User: The target is a HEPN domain-containing protein from Paenibacillus, possibly just one domain of it, and the binder is a 94-residue minibinder.

Target sequence: MRYSEATKLLLKKSEGSFQSAKTDIENQIYDRAVSSLYYSAFQAVTAYMLHKEIRSKSHTQVRSFVNNELIRPGLISIELGKMYNKLMDMRSDADYSDTVTFTKDQVERLFEKVREFNLSIRNII

Starting binder: SKEERIREFFKRLVKLLEDDEYLREQIARHERGELSPEEAKELSDAVFSKANMFLGKFFDDDSPLEDEEDAHKLLVKVADNQNYGGFEELANAN

Predicted complex (target, then binder):
């Protein structure tokens, strides 16, 4: 088996969050879809970190890991890294902003980028 | 031109780092040789994270990917070298 059981559980949670985002988009609940997409990507990175025996669960520490250990050395493309950083900001807006909304087009593009991001993570585990 | 856009990015990055009280002070300590290897790595990671997040905002979705990629390579080089005066050199390149 290539992964520990804990790593497999986090990857399963990431896929669950991704499927939740798909359902939210189908139901036109775009704020919730953005949050679900963020958690999908966050859980994929956390699974990778756990696979490397790195124990961090704070959003800030995971973002630092993405920037310094995935993007900086070229393990993940600049474009996908840019998506992760933007998605973290969008999640904050989705959860807490009274005025920010998201369009269907924005969220559907983000959905496809998160699919690519999660695949890129799985490919380097 | 690409060169002018990249130069402008680094001009804005230098300003962004100067306006960050914590990073400005840590860079000054680094320049005086006052950081341990662990502190120097933490500084490099913090500088790169802030700079790379700004890179993605400066080169928005309508910007040529080549511009962002070329700026990123230069950013990585300066951050890995831990000689942060390199950002100002890039900002002022002819």
């Amino acid at each position: 088996m290539r992964y520990s059981e804990a790593t497999k559980l986090l990857l399963k949670k990431s896929e669950g969050s991704f499927q939740s985002a798909k359902t939210d988009i189908e139901n036109q609940i775009y704020d919730r879809a953005v949050s679900s997409l963020y958690y999908s990507a966050f859980q994929a990175v956390t699974a990778y970190m756990l696979h490397k025996e790195i124990r961090s669960k704070s959003h800030t520490q995971v973002r630092s890991f993405v920037n310094n250990e995935l993007i900086r050395p070229g393990l993940i493309s600049i474009e996908l890294g840019k998506m992760y950083n933007k998605l973290m900001d969008m999640r904050s807006d989705a959860d807490y902003s009274d005025t920010v909304t998201f369009t269907k087009d924005q969220v559907e593009r983000l959905f496809e980028k998160v699919r690519e991001f999660n695949l890129s993570i799985r490919n380097i585990i | 031109s690409k060169e002018e856009r990249i130069r402008e990015f680094f001009k804005r990055l230098v300003k962004l780092l100067e306006d960050d009280e914590y990073l400005r002070e840590q860079i000054a300590r680094h320049e005086r040789g006052e950081l341990s290897p662990e502190e120097a790595k933490e500084l490099s990671d913090a500088v790169f994270s802030k700079a790379n997040m700004f890179l993605g905002k400066f080169f928005d979705d309508d910007s040529p990917l080549e511009d962002e990629e070329d700026a990123h390579k230069l950013l990585v080089k300066v951050a890995d070298n831990q000689n942060y005066g390199g950002f100002e050199e890039l900002a002022n390149a002819n």

What is the site like?

Advisor: It is a helical surface with basic R63, R72 and K82, polar N67 and N68, and hydrophobic I71 and I78. The binder meets it with helices 3 and 4 and the loop between them. All structures and outcomes here come from computation, and no affinity is measured. Each round is compared with the parent sequence, the best design up to that point.

User: What does S49D/E68K do to the binder?

Advisor: It is predicted to impair binding severely. On helix 3, D49 trades serine's hydrogen bond to target N68 for a salt bridge with R63, packing against S64 and a hydrogen bond to N67. On helix 4, binder E68 touches target I78 and pairs with K82, whereas lysine pairs with target E79 and sits near the like-charged K82. Binder E69 also leaves target I78. Charge repulsion is a plausible cause, though the substitutions are not separated.

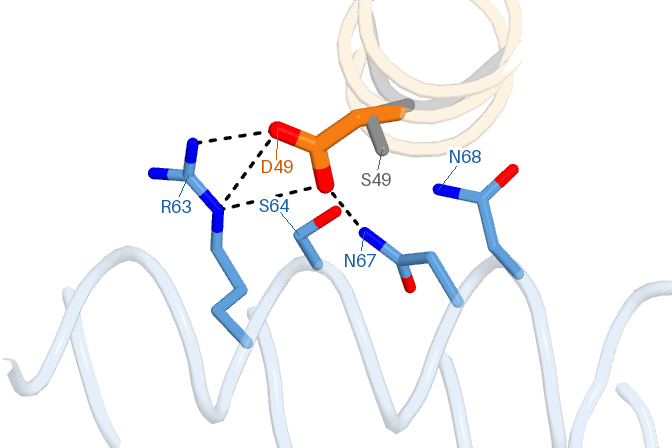
S49D with target R63, S64, N67 and N68; close-ups show the old side chain in gray, the new in orange and target residues in blue. Dashes in these pictures mark polar contacts in a single prediction; some don't hold up in repeat predictions, and the text doesn't count them.

User: What about D60P/D80N?

Advisor: The modelled interface deteriorates sharply, and no reliable pose emerges. Binder D60, in the loop, only grazes target K82, while D80 on helix 4 forms a salt bridge with target R72. Asparagine removes that charge and proline restricts the loop, so either could be responsible.

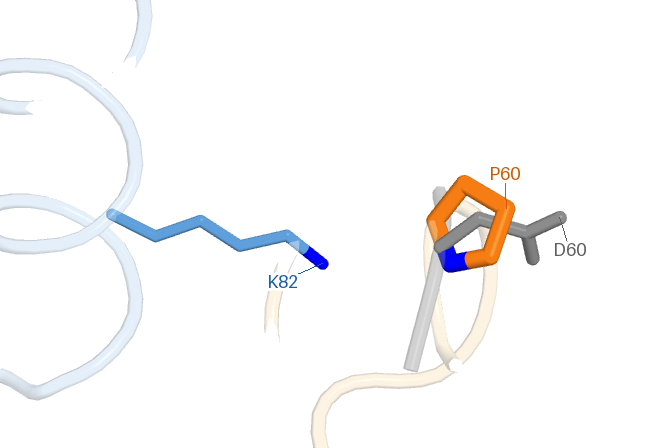
D60P beside target K82, with the variant overlaid on the earlier design's pose.

User: And F48L/F59M?

Advisor: This pair is predicted to be highly damaging, leaving the binder's placement uncertain. In the parent sequence, F48 on helix 3 rests against target N67 and R72, and loop residue F59 hydrogen-bonds to target K82 through the backbone. Both replacements stay hydrophobic but give up an aromatic ring.

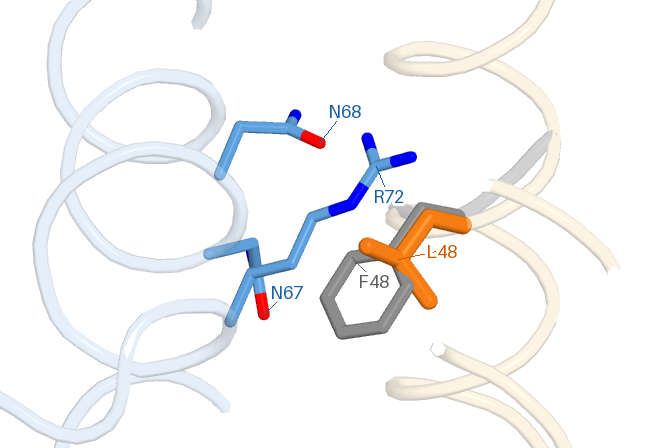
F48L with target N67, N68 and R72, superimposed on the earlier design's pose.

User: How does F48M fare alone?

Advisor: It is predicted to destabilize the complex greatly, again without a dependable pose. A flexible methionine probably cannot replace the broad, flat face that phenylalanine presents to target N67 and R72.

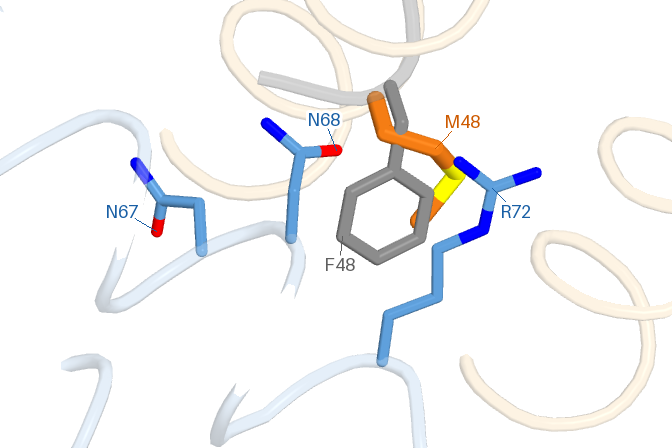
F48M among target N67, N68 and R72.

User: What happens with V76N?

Advisor: Predicted binding is much weaker, and the binder finds no convincing position. V76 on helix 4 lies against target R72. Arginine has a hydrocarbon stem beneath its charged tip, which valine may suit better than a polar amide does.

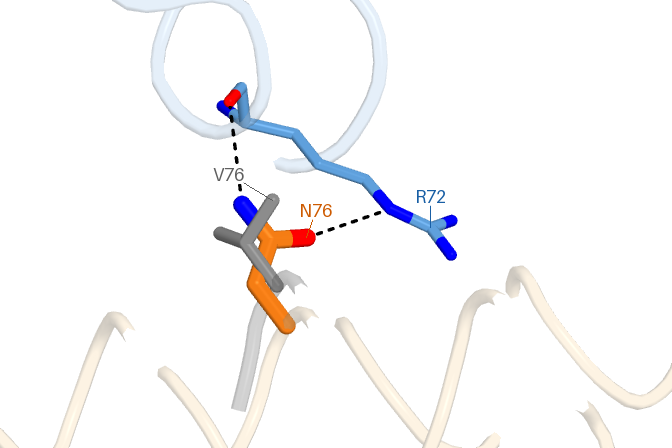
V76N next to target R72.

User: What comes of combining S49D/D60P?

Advisor: The modelled interface improves. D49 again exchanges the hydrogen bond to target N68 for contacts with R63, S64 and N67, its carboxylate complementing the arginine. P60 makes a backbone hydrogen bond to target K82, which the aspartate hardly reached. Both substitutions enter the parent sequence, and their success together casts suspicion on their earlier partners, E68K and D80N.

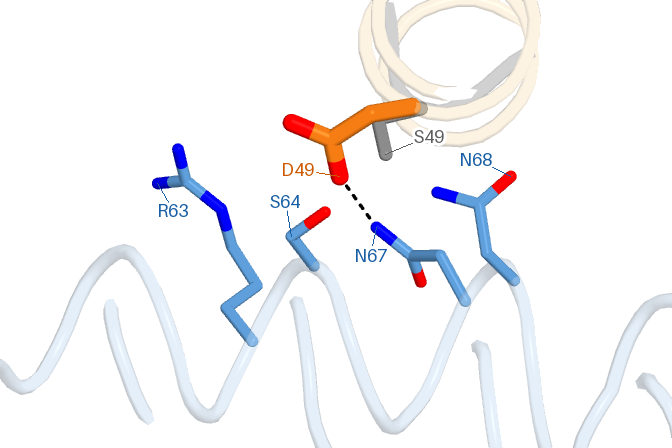
S49D facing target R63, S64, N67 and N68.

User: What does F59M do by itself?

Advisor: It is predicted to be tolerated, with essentially no change, and is not adopted. The loop keeps its hydrogen bond to target K82, a backbone contact that needs no ring. This suggests that F48L was the costly half of F48L/F59M.

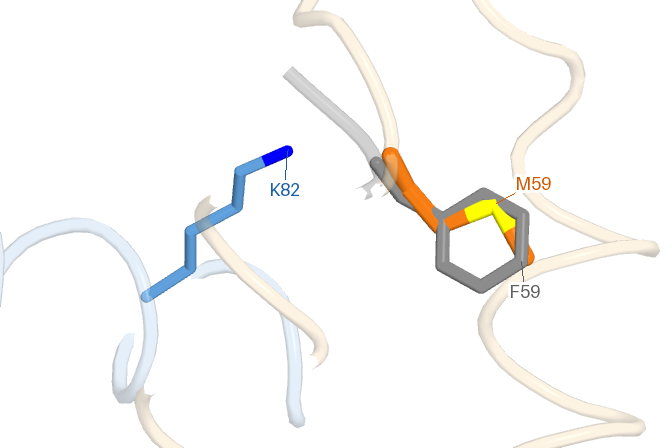
F59M near target K82.

User: And D49Y?

Advisor: Tyrosine here is predicted to be very damaging, and no trustworthy pose remains. It removes the charge that pairs with target R63 and may be too bulky for the space beside S64 and N67.

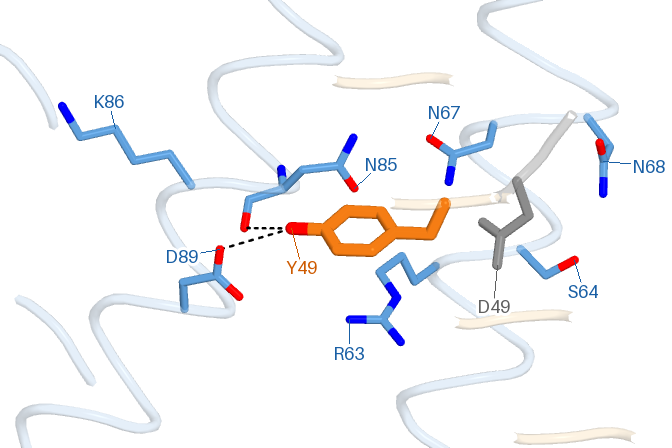
D49Y with target R63, S64, N67, N68, N85, K86 and D89.

User: What about going back with D49S?

Advisor: The reversion is predicted to impair binding. Serine hydrogen-bonds to target N67 but loses the R63 salt bridge and the S64 packing. Binder D45 also drops its backbone hydrogen bond to target N68, and F48 no longer rests on that residue. Since P60 stays in place, this shows that aspartate makes its own contribution in the model.

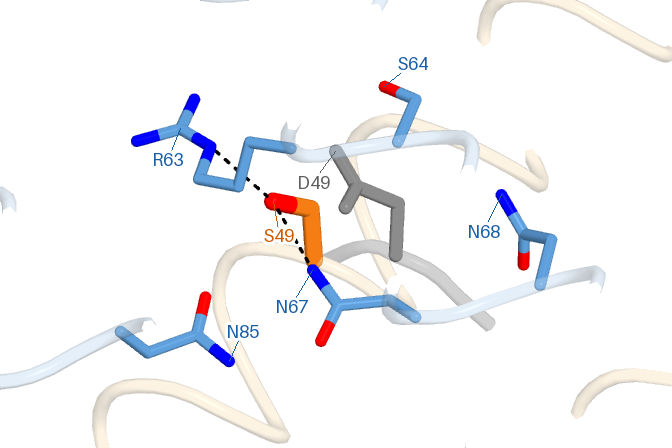
D49S with target R63, S64, N67, N68 and N85.

User: How does D49K compare?

Advisor: It is predicted to destabilize the complex badly, with no credible docking. Lysine puts a positive charge where aspartate pairs with target R63, so attraction probably turns into repulsion.

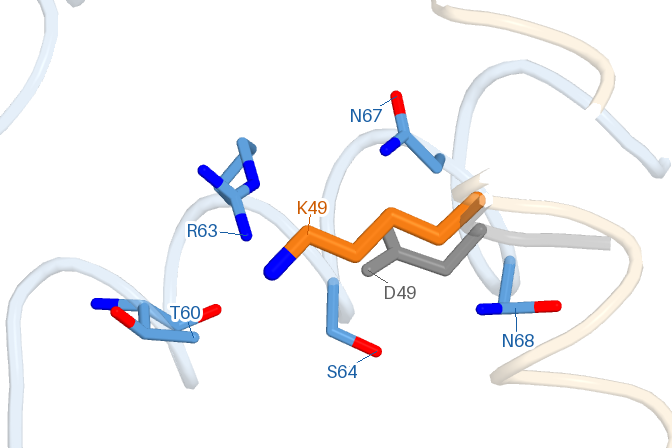
D49K with target T60, R63, S64, N67 and N68, overlaid on the earlier design's pose.

User: What is the effect of D45L?

Advisor: The modelled interface deteriorates drastically and the pose becomes unreliable. D45 on helix 3 touches target N68, makes a backbone hydrogen bond with it and forms a salt bridge with R72. It also lies near the like-charged target E69. Leucine would relieve that repulsion, but the lost pairing with R72 seems to matter more.

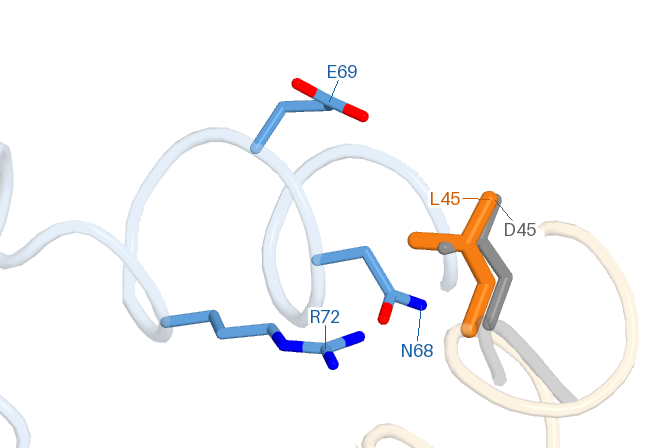
D45L with target N68, E69 and R72, placed on the earlier design's pose.

User: And D49L/D80N together?

Advisor: They are predicted to impair binding heavily, and the arrangement of the complex is unresolved. The binder gives up the acids that pair with target R63 on one side and R72 on the other. Either loss might be enough.

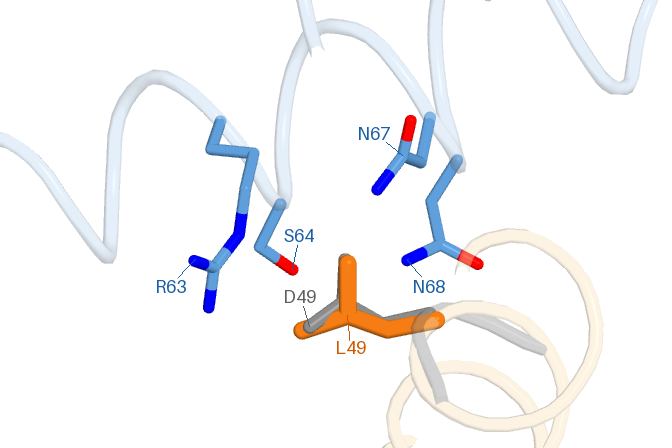
D49L with target R63, S64, N67 and N68, superimposed on the earlier design's pose.

User: What does A79N bring?

Advisor: It is predicted to be damaging. A79 on helix 4 makes a backbone hydrogen bond with target R72, and asparagine also hydrogen-bonds to that arginine. The contacts do not explain the decline, although asparagine generally favors a helix less than alanine does.

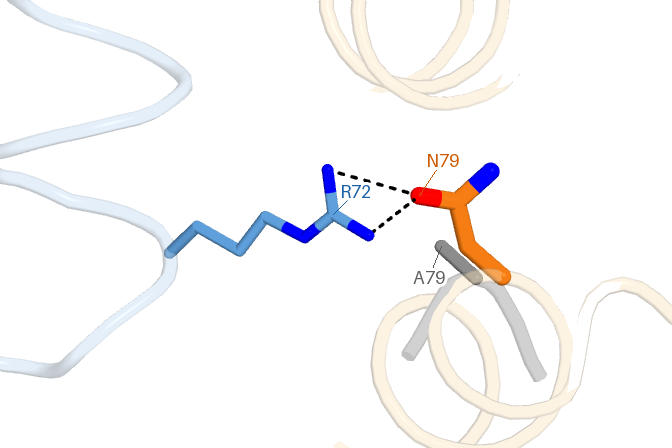
A79N beside target R72.

User: How about F48W/M53Q?

Advisor: Predicted binding falls steeply, with no well-defined pose. On helix 3, F48 lies against target N67, N68 and R72, and M53 against target R63. Tryptophan may crowd its site, and glutamine may cover the arginine's stem less well, but their effects cannot be told apart.

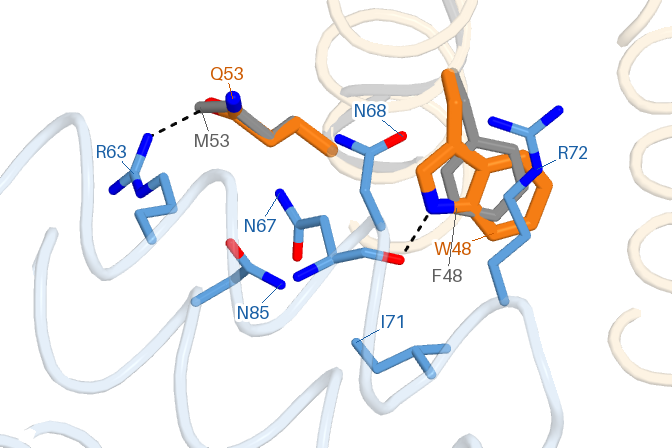
F48W/M53Q with target R63, N67, N68, I71, R72 and N85.

User: What happens with H72F?

Advisor: It is predicted to stabilize the complex, and it joins the parent sequence. Binder position 72, on helix 4, touches target I71 and I78 both before and after. With the partners unchanged, the likely gain is chemical: a nonpolar ring matches isoleucines better than histidine's polar one.

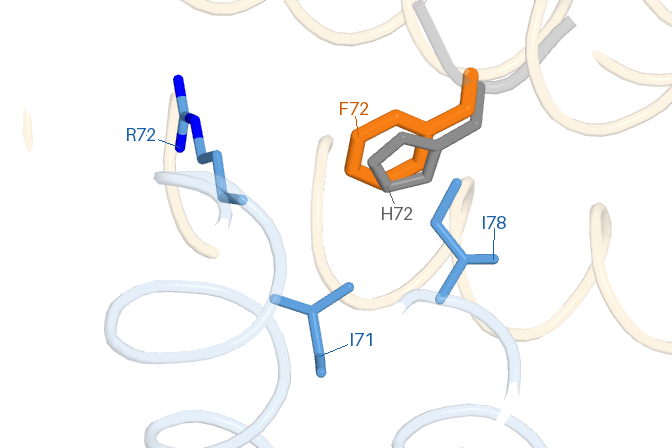
H72F against target I71, R72 and I78.

User: And N52F?

Advisor: This substitution is predicted to improve binding and is carried forward. N52 on helix 3 hydrogen-bonds to target N67, whereas phenylalanine spreads across N67, I71, I78, G81 and K82. Glycine's lack of a side chain probably leaves room for the ring. The buried surface appears to outweigh losses elsewhere: binder D61's salt bridge with target K86, and the packing of binder L65 and E69 on target E79 and I78, respectively.

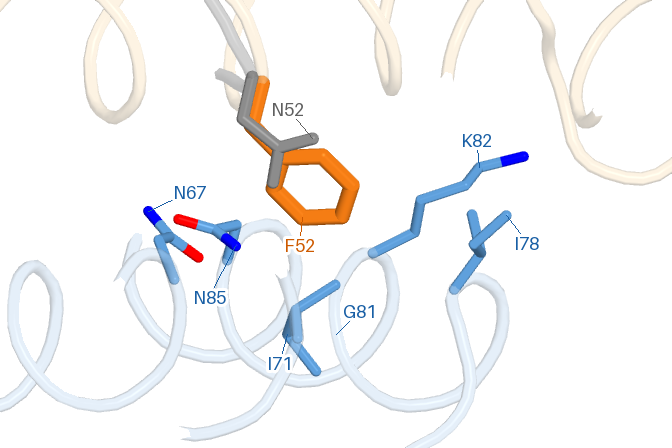
N52F with target N67, I71, I78, G81, K82 and N85.

User: What do F48Y/L55E do?

Advisor: The modelled interface deteriorates. Y48 keeps the packing against target N67, N68 and R72 and adds hydrogen bonds to the backbone of N67 and R72. L55, also on helix 3, only brushes target I78 and K82, and glutamate makes no lasting contact. Meanwhile, binder D49 loses its salt bridge with target R63, F52 leaves target K82, and A79 loses its backbone hydrogen bond to target R72. The new bonds may come at the price of a shifted fit, but neither substitution can be blamed alone.

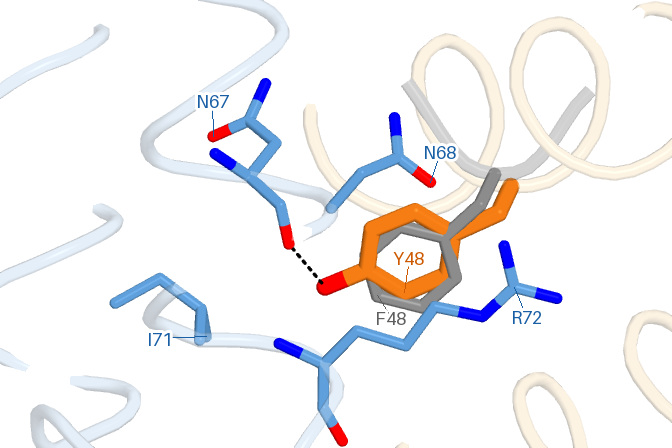
F48Y with target N67, N68, I71 and R72.

User: What about D80I?

Advisor: It is predicted to destabilize the complex. Isoleucine scarcely reaches target R72, so the salt bridge disappears, and binder V76 comes off that arginine too. Binder D49 gains hydrogen bonds to target S64 and N68 but loses its pairing with R63, while F52 leaves target N67. Together with the D80N pairs, this suggests that position 80 needs its negative charge.

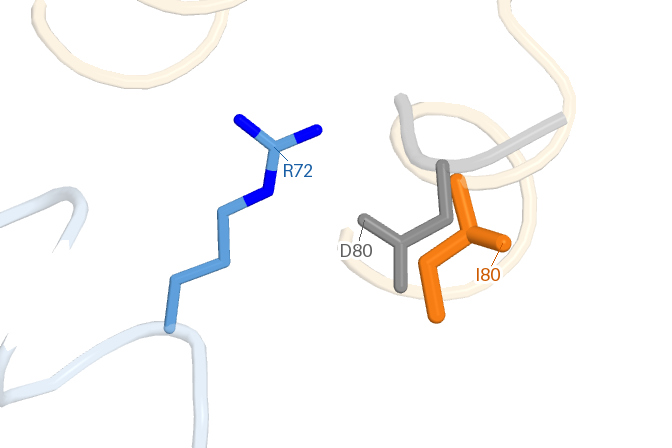
D80I next to target R72.

User: Which design comes out best overall?

Advisor: The one carrying S49D/N52F/D60P/H72F. Its predicted binding is far better than that of the starting design, and its interface is modelled with confidence.

Final binder: SKEERIREFFKRLVKLLEDDEYLREQIARHERGELSPEEAKELSDAVFDKAFMFLGKFFPDDSPLEDEEDAFKLLVKVADNQNYGGFEELANAN

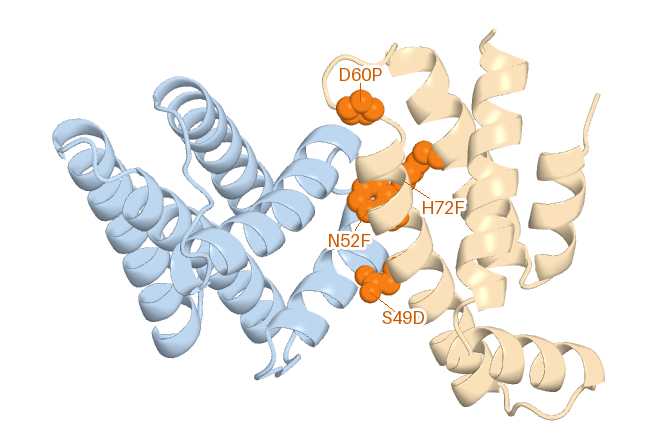
The whole final complex, with the target in pale blue, the binder in pale orange and side chains that differ from the start as orange spheres.

User: So what does this target want from a binder?

Advisor: The predictions favor a hydrophobic center flanked by acids. Binder F52 and F72 cover target I71 and I78, where phenylalanine does better than the original polar residues. Target R72 is surrounded by binder side chains, with D45 and D80 supplying charge, S44 a hydrogen bond, and F48 and V76 nonpolar packing. Small A79 adds a backbone hydrogen bond there.

Target R63 is best met by aspartate at binder position 49, with M53 alongside. Target K82 pairs with binder D61 and E68 and hydrogen-bonds to the loop backbone at position 59, where phenylalanine and methionine serve about equally. P60 belongs to the best design, though its own benefit is unproven.

The predictions argue against removing the acids at binder positions 45, 49 and 80, placing lysine opposite the target's basic residues, or putting asparagine at 76 or 79. They also favor keeping phenylalanine at 48: methionine fares much worse, and leucine, tryptophan and tyrosine appear only in pairs that lose ground.